Q: A phenylalanine sits on a loop of the DUF2958 domain-containing protein from Bacteroidota, within the site facing a designed antibody Fv.

The target sequence is: MKLYTQAQYEQLIKNGQNRGKDHYPVIKLFMPGTGCTWLITELDPEEPDLAFGLCDLGMGFPELGYVSLDEISSVKTRWGLGVERDLHFEAKYPISVYASAARSRDCITEDDTILSRFLKKKPPGCTPS

The starting Fv is: VH: QVQLVQSGAEVKKPGASVKVSCKASGYTNYHLKINWVRQAPGQGLEWMGWIYINFGWDNYAQKVQGRVTMTADTSTSTAYMDLRSLRSDDTAVYYCARVGGGPGFIIPFILSVWGQGTTVTVSS VL: DIVMTQTPLSLSVTPGQPASISCKSSQSVLRFFGRYFLYWYLQKPGQPPQLLIYEASNLESGVPDRFSGSGSGTDFTLKISRVEAEDVGIYYCMQKFGRQLTFGQGTKVEIK

Backbone model:
């Protein structure tokens, strides 16, 4: 399973070149049969395996951070199922909104009624004008 | 080399506030997460919370929730910890530390770089 | 919060002899695909803490190989195969599972 299309890869790298901005997630990754979900906003242009995003391991504490895509891809369930890309995911909010909502719910949520409550929060110093 | 340099020692009275700073230098990674850990005299380490310098995302330890505000100034790469309504049992050395997770971790969380510490004394 | 309990709280060791420090968590420190959220730190006198062991058993760069970590579930151990004078200080285990970080009470290691 490819983790991103060429267009998604280009956007992720572009976002990684502009780290001062509150980017929208570009891809959603998940592991079937688990609670593991990742919303990825950027790749490091000099080390494209290094991703930044919202990470939820299904343990009740989603968290923003850096992750290795190679490491994520190396993990399999007992049934041999690995990480997949959600082909239907389309981000409607910046990552800060997803992160705030996830904190309130103890998991990543895509429920618009929950997400919309956090629209007015901005990370300090993250938006260039 | 990444360094964390903290503000100087503070002497305060009960009921006052203290604001400790932690400046990151030599840093090229934009998403910097700063943890605050304190240590009372003769006692162990107590985690107080963290903040992302570049985001408004923070998380506080339950023991200090409501009395602490962590902020950041991205233009100077400086994190701040403001502790209010000081009590004598807040006398401690306050450390900042950054997460240094490297490639190959799903959610890396290692406190690998520490500031020198800031002594805060609360006495009547 | 997960409570981390260290034993012993104090250890007096003849130089060159082994030392062993136990850390128990109040609930399982969950293993995520072979990863434990457990760490060991050494605080030498007058210094900030320094990382020794990450994810239960991995040595941090520059840490001597006389240090080792082991354990699983709720029970973890730090071992020093031959204690040297520079190993004096307070050793802490730390867990990061969930939104809270907690340290053990510390184990003071002294030379006899």
């Amino acid at each position: 399973m490819k983790l991103y299309t060429q267009a998604q890869y280009e956007q992720l790298i572009k976002n990684g070149q502009n780290r001062g901005k509150d980017h929208y997630p570009v891809i959603k990754l998940f592991m079937p049969g688990t609670g593991c979900t990742w919303l990825i906003t950027e790749l490091d242009p000099e080390e494209p395996d290094l991703a930044f995003g919202l990470c939820d391991l299904g343990m009740g504490f989603p968290e923003l951070g850096y992750v290795s895509l190679d490491e994520i891809s190396s993990v399999k369930t007992r049934w041999g199922l690995g990480v997949e890309r959600d082909l239907h995911f389309e981000a409607k909010y910046p990552i800060s909104v997803y992160a705030s909502a996830a904190r309130s719910r103890d998991c990543i949520t895509e429920d618009d009624t929950i997400l919309s409550r956090f629209l007015k929060k901005k990370p300090p110093g993250c938006t260039p004008s | 080399q990444v360094q964390l340099v903290q503000s100087g020692a503070e002497v305060k009275k009960p009921g006052a506030s203290v604001k400790v700073s932690c400046k990151a230098s030599g840093y090229t990674n934009y998403h910097l997460k700063i943890n605050w850990v304190r240590q009372a005299p003769g006692q162990g380490l107590e985690w107080m919370g963290w903040i992302y310098i570049n985001f408004g995302w923070d998380n506080y330890a339950q023991k200090v929730q409501g009395r602490v505000t962590m902020t950041a100034d991205t233009s100077t790469s400086t994190a701040y910890m403001d502790l209010r309504s000081l009590r004598s049992d807040d006398t401690a050395v306050y450390y900042c530390a950054r997460v240094g997770g490297g490639p190959g971790f799903i959610i890396p969380f290692i406190l690998s770089v520490w500031g020198q510490g800031t002594t805060v004394t609360v006495s009547s | 919060d997960i409570v981390m309990t260290q034993t012993p709280l104090s250890l007096s060791v003849t130089p060159g002899q082994p030392a062993s420090i136990s850390c128990k968590s109040s609930q399982s420190v969950l293993r995520f695909f072979g990863r434990y959220f457990l760490y060991w730190y050494l605080q030498k006198p007058g210094q900030p803490p320094q990382l020794l062991i990450y994810e239960a058993s991995n040595l941090e760069s520059g840490v001597p190989d006389r240090f080792s970590g082991s354990g699983s579930g709720t029970d973890f151990t730090l071992k020093i195969s031959r204690v040297e004078a520079e190993d004096v200080g307070i050793y802490y285990c730390m867990q990061k599972f969930g939104r809270q970080l907690t340290f053990g009470q510390g184990t003071k290691v002294e030379i006899k």

How are swaps in this antibody judged?

A: Every structure and outcome is computed, with nothing measured in a lab. Each candidate is compared with the parent sequence, the best design so far. H: and L: mark heavy and light chain residues, numbered sequentially along each chain; unprefixed residues are the target's.

Q: H:Phe105, in CDR-H3, hydrogen-bonds through its backbone to Glu71. What is the expected binding outcome of H:Phe105 to Tyr?

A: Probably much improved binding, so this becomes the parent sequence. The tyrosine pairs backbone to backbone with Ser68, and neighbouring H:Ile106 reaches Val75 while leaving Leu57. The benefit may come from reseating the loop, since the new bond does not involve the hydroxyl.

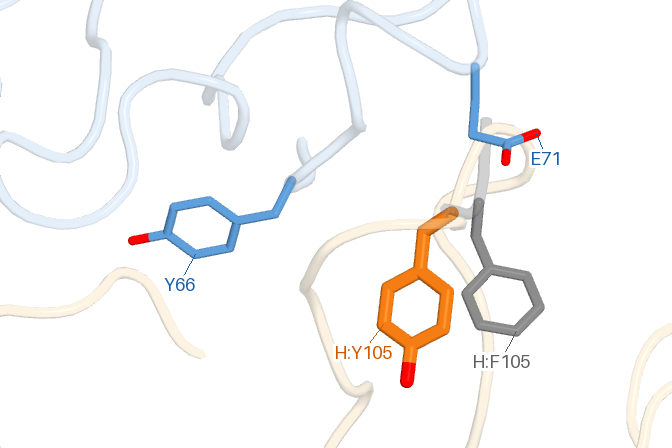
H:Phe105 to Tyr, with the old side chain gray, the new one orange, and target residues Tyr66 and Glu71 blue. The close-ups each come from a single predicted structure, whose polar contacts are dashed; the description keeps to bonds found in a majority of the models.

Q: The backbone of H:Asp58 bonds to Arg103, and H:Pro108 rests against Cys55, Gly65 and Val67. Is H:Asp58 to Gly with H:Pro108 to Leu an upgrade?

A: No, it's a large predicted downgrade. Glycine keeps the backbone bond, but leucine finds no lasting contact and the antibody shifts on the target. Proline's compact ring may fit these strands better, though neither swap is isolated.

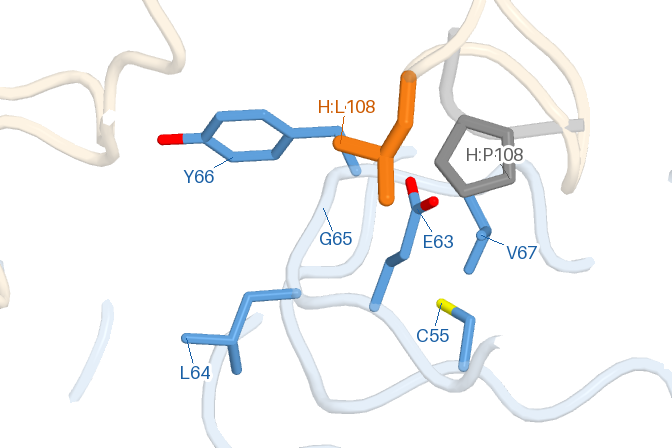
H:Pro108 to Leu beside Cys55, Gly65 and Val67.

Q: H:Asn29 lies against Arg19, while H:Gly104 grazes Ser68 and Glu71. Would the antibody bind better or worse after H:Asn29 to Ser and H:Gly104 to Ile?

A: Far worse, the prediction says. Serine and isoleucine make backbone bonds to Arg19 and Glu71 respectively, but H:Tyr105 loses its pairing with Ser68. A branched residue may distort a turn that glycine allows.

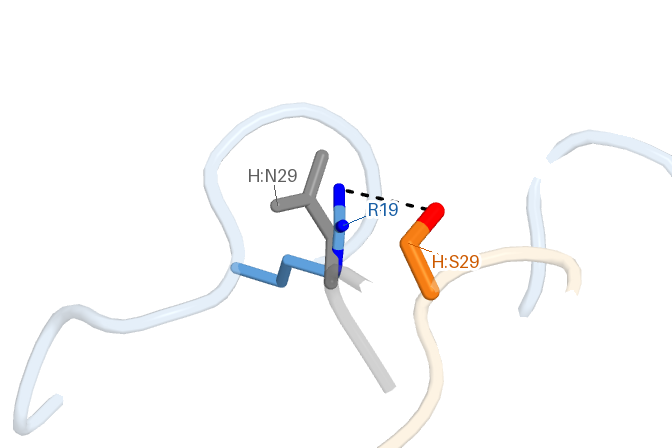
H:Asn29 to Ser beside Arg19.

Q: H:Leu32 has no regular partner on the target. In which direction does H:Leu32 to Tyr push binding?

A: Downward, as modelled. Tyrosine finds no partner either, and H:Ile106 slips off Val75. The contacts at the swapped position don't explain the drop.

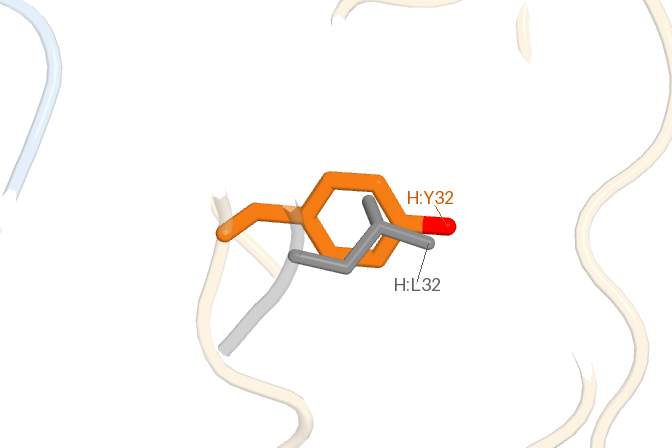
H:Leu32 to Tyr, with no target residue near enough to draw.

Q: H:Lys33 forms a salt bridge with Glu63, H:Pro108 sits on the strands, and L:Phe33 touches Met31 and Val75. L:Arg99 meets Phe61 and pairs with Asp106, close to the like-charged Arg103. Does a candidate with H:Lys33 to Gln, H:Pro108 to Leu, L:Phe33 to Leu and L:Arg99 to Lys bind less well?

A: Yes, far less well in the prediction, and in a shifted position. L:Lys99 retains Phe61 and Asp106, but L:Leu33 keeps only Val75, and both new heavy chain residues disengage. Losing the Glu63 bridge and the proline's fit plausibly contributes.

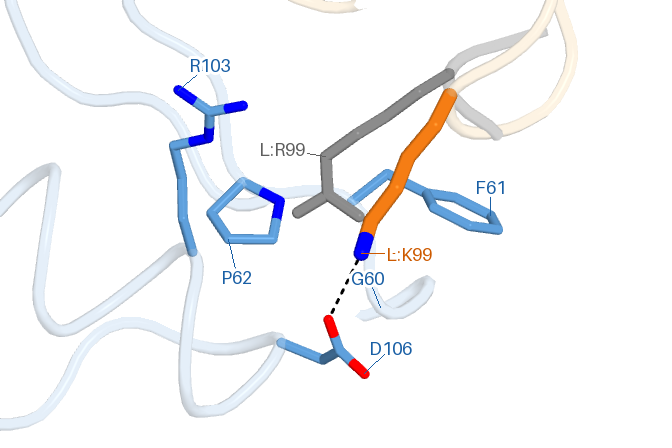
L:Arg99 to Lys near Phe61, Arg103 and Asp106.

Q: In CDR-L1, L:Phe32 covers Cys36, Leu57 and Met59, and L:Arg35 pairs with Glu71. Gain, loss or no change from L:Phe32 to Leu with L:Arg35 to Asn?

A: A large computed loss. Leucine reaches only Leu57, and neutral asparagine gives up the salt bridge. Reduced hydrophobic cover, lost charge pairing or both could be responsible.

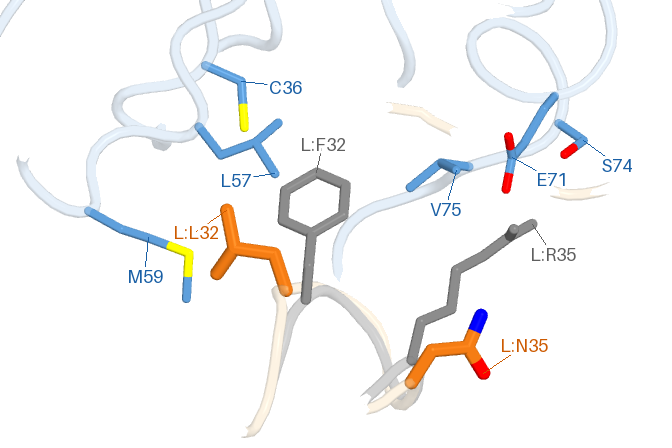
L:Phe32 to Leu and L:Arg35 to Asn, with Cys36, Leu57, Met59 and Glu71.

Q: H:Asn29 touches Arg19, L:Leu30 touches Phe61, L:Phe32 covers its hydrophobic patch, and L:Arg99 meets Phe61 and Asp106. What is expected from H:Asn29 to Arg, L:Leu30 to Val, L:Phe32 to Asn and L:Arg99 to Phe?

A: Probably diminished binding. The antibody moves, with H:Arg29 bridging to Asp44, Glu46 and Glu47, and L:Phe99 lying against Phe61, Pro62, Glu63 and Arg103. However, L:Val30 loses contact and L:Asn32 keeps only Leu57. New salt bridges apparently cannot make up for what is lost.

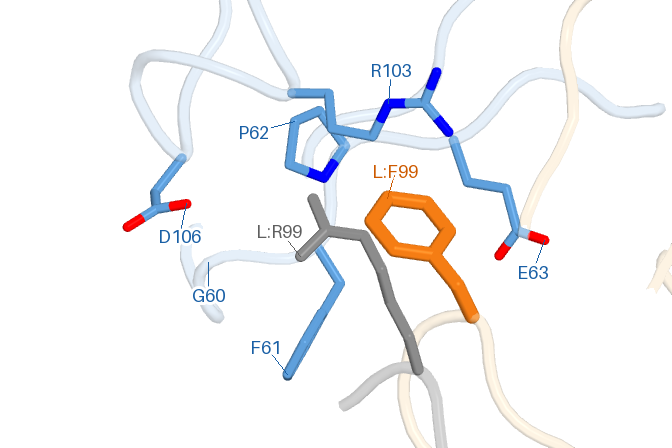
L:Arg99 to Phe among Phe61, Pro62, Glu63 and Arg103.

Q: Is L:Leu30 to Val alone, at that Phe61 contact, an upgrade over the parent sequence?

A: No, it's a predicted downgrade. Valine touches Met59 instead, while L:Phe37 loses Met59. Leucine's extra length seems useful for reaching the aromatic ring.

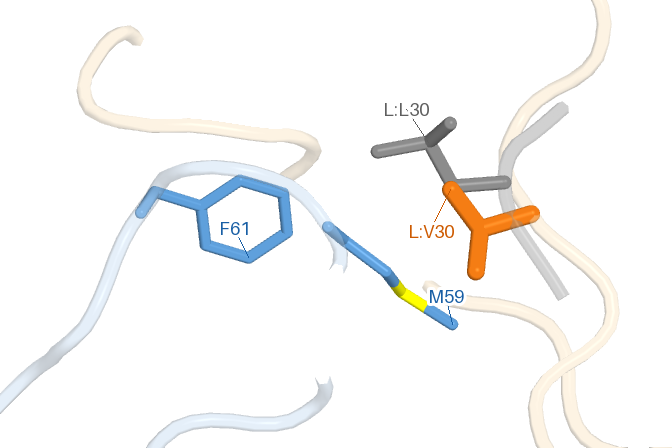
L:Leu30 to Val beside Met59 and Phe61.

Q: H:Tyr27 has no stable contact, whereas H:Phe55 nestles among Asp22, Leu64, Ile95, Ser96 and Pro123. Would binding be better or worse after H:Tyr27 to Trp and H:Phe55 to Leu?

A: Much worse, by the prediction. Tryptophan only brushes Arg19, leucine keeps just Asp22, and the antibody settles differently. Either the bulkier ring or the reduced packing might cause this.

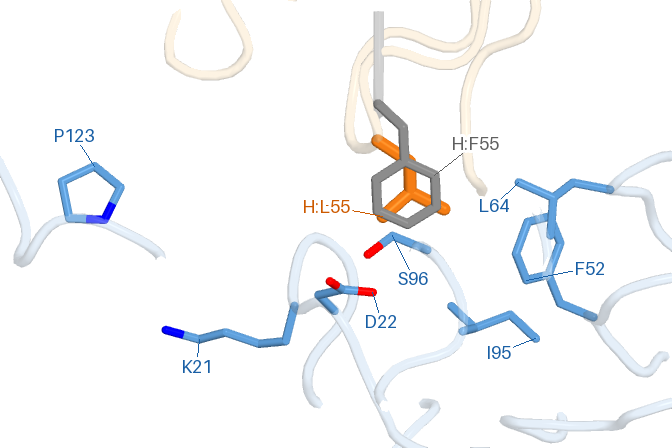
H:Phe55 to Leu with Asp22, Leu64, Ile95 and Ser96.

Q: H:Trp57 leans on helix residues Ala99, Ser100 and Arg103. L:Arg99 is also near Arg103, engaging Phe61 and Asp106. In which direction do H:Trp57 to Phe and L:Arg99 to Tyr push binding?

A: Upward, as computed, and both join the parent sequence. Phenylalanine keeps Ala99 and Ser100. Tyrosine gives up Asp106 but contacts Phe61 and Arg103 and hydrogen-bonds to the Pro62 backbone. That bond and relief of the repulsion with Arg103 may help, though the swaps cannot be credited separately.

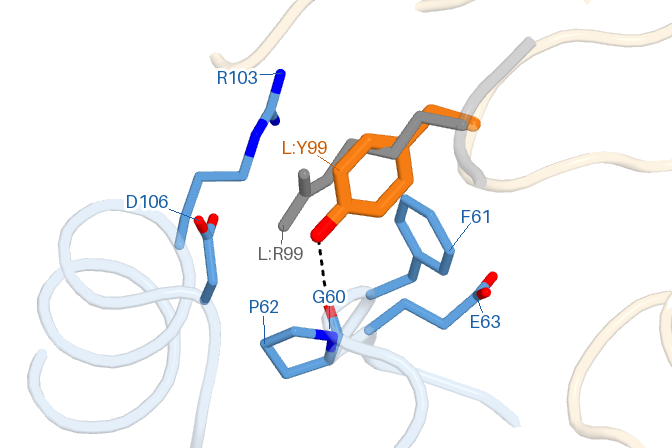
L:Arg99 to Tyr near Phe61, Pro62, Arg103 and Asp106.

Q: H:Tyr30 touches Gly20, H:Gly100 skims Tyr66, H:Pro108 meets Cys55, Glu63 and Gly65, and L:Leu59 has no settled contact. Does a candidate with H:Tyr30 to Thr, H:Gly100 to Ile, H:Pro108 to Asp and L:Leu59 to Arg bind less well?

A: Yes, predicted binding falls steeply and the antibody shifts. Threonine reaches Tyr66, isoleucine and arginine hold nothing, and aspartate only grazes Gly65 and Tyr66. A negative charge probably suits a spot near Glu63 poorly, but it is one of several suspects.

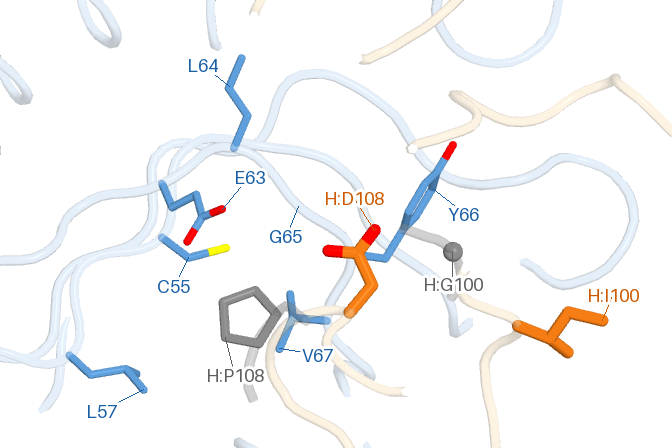
H:Pro108 to Asp and H:Gly100 to Ile, with Cys55, Glu63, Gly65 and Tyr66.

Q: H:Leu32 still lacks a partner, and H:Lys33 pairs with Glu63. Gain, loss or no change from H:Leu32 to Tyr with H:Lys33 to Asn?

A: A modelled loss, with the antibody displaced. Tyrosine stays unengaged and asparagine scarcely reaches Glu63. The missing salt bridge is a likely cause, although the tyrosine is also unfavorable alone in an earlier parent sequence.

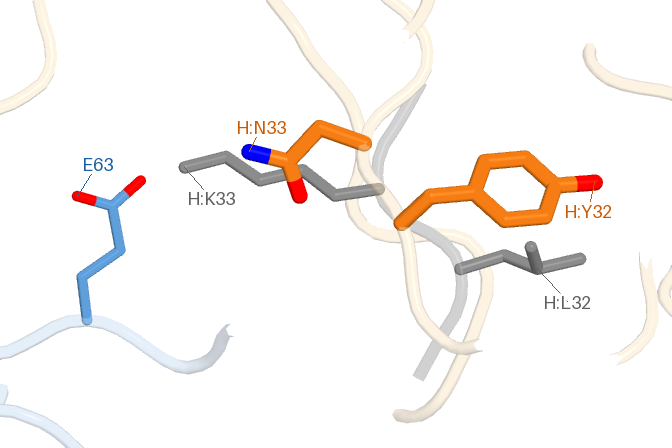
H:Lys33 to Asn and H:Leu32 to Tyr, with Glu63.

Q: H:Asn59 brushes Arg103, and L:Phe33 lies across Met31, Val75 and Lys76. What is the expected outcome of H:Asn59 to Asp with L:Phe33 to Ala?

A: Probably greatly diminished binding. Aspartate gains a salt bridge to Arg103, but alanine loses the ring's contacts and the antibody moves. Uncovering that largely hydrophobic surface likely costs more than the charge pair returns.

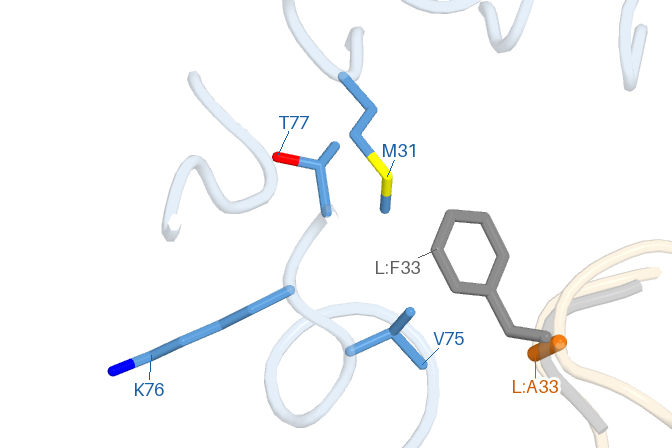
L:Phe33 to Ala beside Met31, Val75 and Lys76.

Q: H:Tyr52 touches Leu64 and bonds to its backbone, and H:Gly101 skims Leu50 and Tyr66. H:Pro108 remains by Cys55, Glu63 and Gly65, and L:Phe33 by Met31, Val75 and Lys76. Is combining H:Tyr52 to Glu, H:Gly101 to Phe, H:Pro108 to Tyr and L:Phe33 to Leu an upgrade?

A: No, it's a predicted sideways move, and the parent sequence stays. Glutamate disengages, while leucine retains Met31 and Val75. Both new rings press against Leu50 and Tyr66, and H:Tyr108 also touches Val67 and pairs backbones with Tyr66. These gains may offset the losses, so the proline is replaceable in some settings.

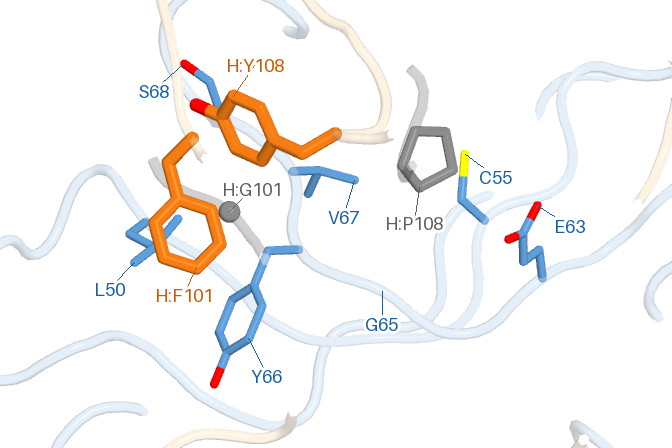
H:Pro108 to Tyr and H:Gly101 to Phe, with Leu50, Tyr66 and Val67.

Q: H:Tyr27 now hydrogen-bonds to Arg19, H:Tyr30 touches Gly20, H:Asn59 grazes Arg103, and L:Phe33 covers the same patch. Better or worse after H:Tyr27 to Ala, H:Tyr30 to Arg, H:Asn59 to Arg and L:Phe33 to Leu?

A: Worse, as modelled. Alanine loses Arg19 and leucine loses Lys76. H:Arg30 lies against Arg19 and H:Arg59 near Arg103, so repulsion between positive charges may add to the cost.

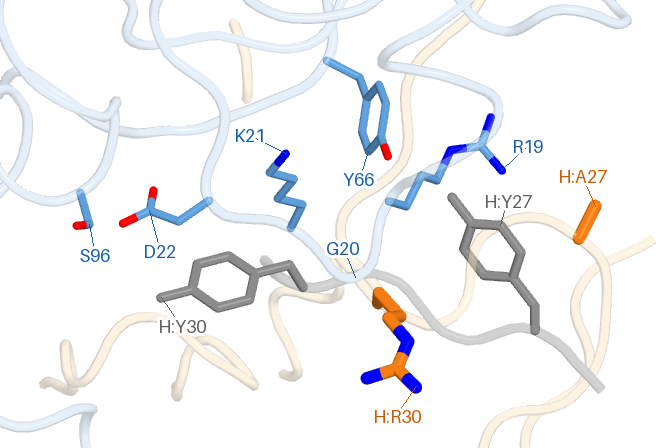
H:Tyr30 to Arg and H:Tyr27 to Ala, near Arg19 and Gly20.

Q: H:Leu32 is unengaged, H:Tyr105 pairs with Ser68, H:Ile106 meets Glu71, Ile72 and Val75, and L:Gly98 hardly reaches Phe61. Which way do H:Leu32 to Tyr, H:Tyr105 to Ser, H:Ile106 to Leu and L:Gly98 to Lys push binding?

A: Upward in the prediction, and all are carried into the parent sequence. Serine keeps the Ser68 pairing and touches Val67, leucine keeps isoleucine's partners, and lysine lies along Phe61. H:Pro103 also gains a backbone bond to Ser68. A better seated loop and more cover for Phe61 could explain the gain. H:Tyr32 still has no partner and may simply be tolerated here.

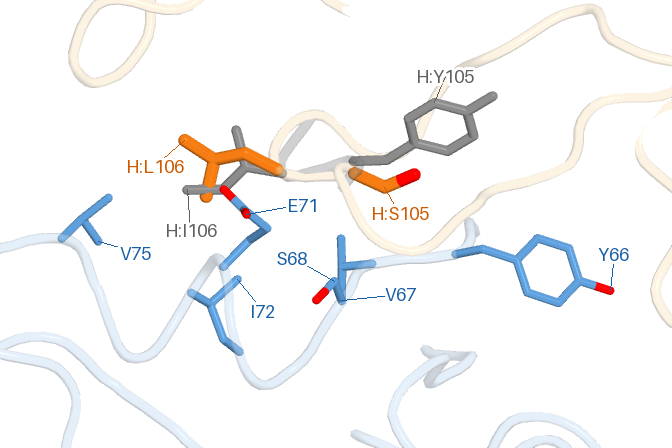
H:Ile106 to Leu and H:Tyr105 to Ser, with Val67, Ser68, Glu71, Ile72 and Val75.

Q: H:Phe55 now rests on Leu64, Ile95 and Ser96. Does the H:Phe55 to Val candidate bind less well?

A: No, it is predicted to bind about as well, and the parent sequence stays. Valine only brushes Leu64, Ser96 and Ser100, while H:Asn29 gains a hydrogen bond to Glu42. The ring seems dispensable here, which cautions against blaming the earlier leucine swap alone.

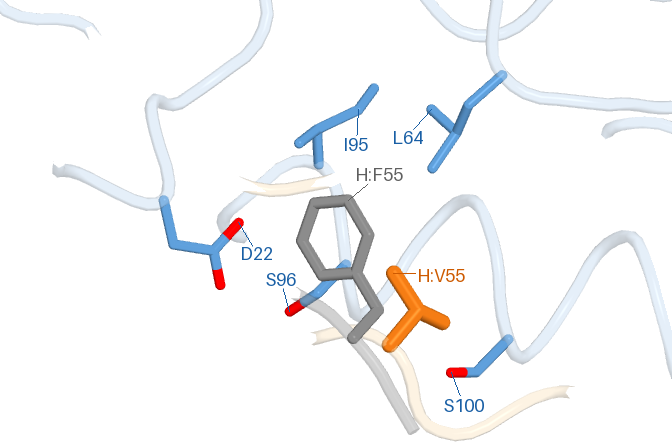
H:Phe55 to Val near Leu64, Ile95, Ser96 and Ser100.

Q: Which design comes out best overall?

A: The one carrying H:Tyr32, H:Phe57, H:Ser105, H:Leu106, L:Lys98 and L:Tyr99. It is predicted to bind far better than the start, with a confidently modelled interface.

Its sequence is: VH: QVQLVQSGAEVKKPGASVKVSCKASGYTNYHYKINWVRQAPGQGLEWMGWIYINFGFDNYAQKVQGRVTMTADTSTSTAYMDLRSLRSDDTAVYYCARVGGGPGSLIPFILSVWGQGTTVTVSS VL: DIVMTQTPLSLSVTPGQPASISCKSSQSVLRFFGRYFLYWYLQKPGQPPQLLIYEASNLESGVPDRFSGSGSGTDFTLKISRVEAEDVGIYYCMQKFKYQLTFGQGTKVEIK

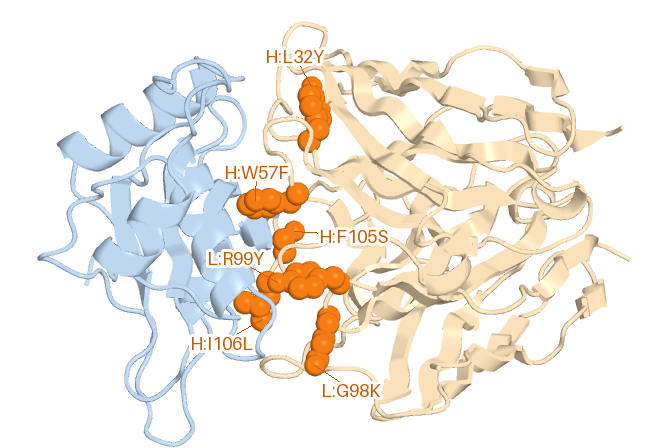
The whole final complex, with the target pale blue, the antibody pale orange and side chains that differ from the start as orange spheres.

Q: What does this target want from a binder?

A: The predictions favor hydrophobic cover from the light chain. L:Leu30, L:Phe37, L:Tyr99 and L:Lys98 surround Phe61, L:Phe32 covers Cys36, Leu57 and Met59, and a sizeable nonpolar residue at L:33 meets Met31 and Val75. They also favor positive charges facing the glutamates: H:Lys33 and L:Lys96 at Glu63, and L:Arg35 at Glu71.

In CDR-H3, the favored designs pair the backbone of H:105 with Ser68, which tyrosine and serine both allow, put an aliphatic side chain at H:106 against Ile72 and Val75, and keep H:108 in contact with the strands. H:55 appears more forgiving.

Although most of the evidence comes from combined swaps, the predictions argue against shrinking the CDR-L1 hydrophobic residues, breaking the glutamate bridges, putting leucine or aspartate at H:108, or placing positive charge beside Arg19 and Arg103.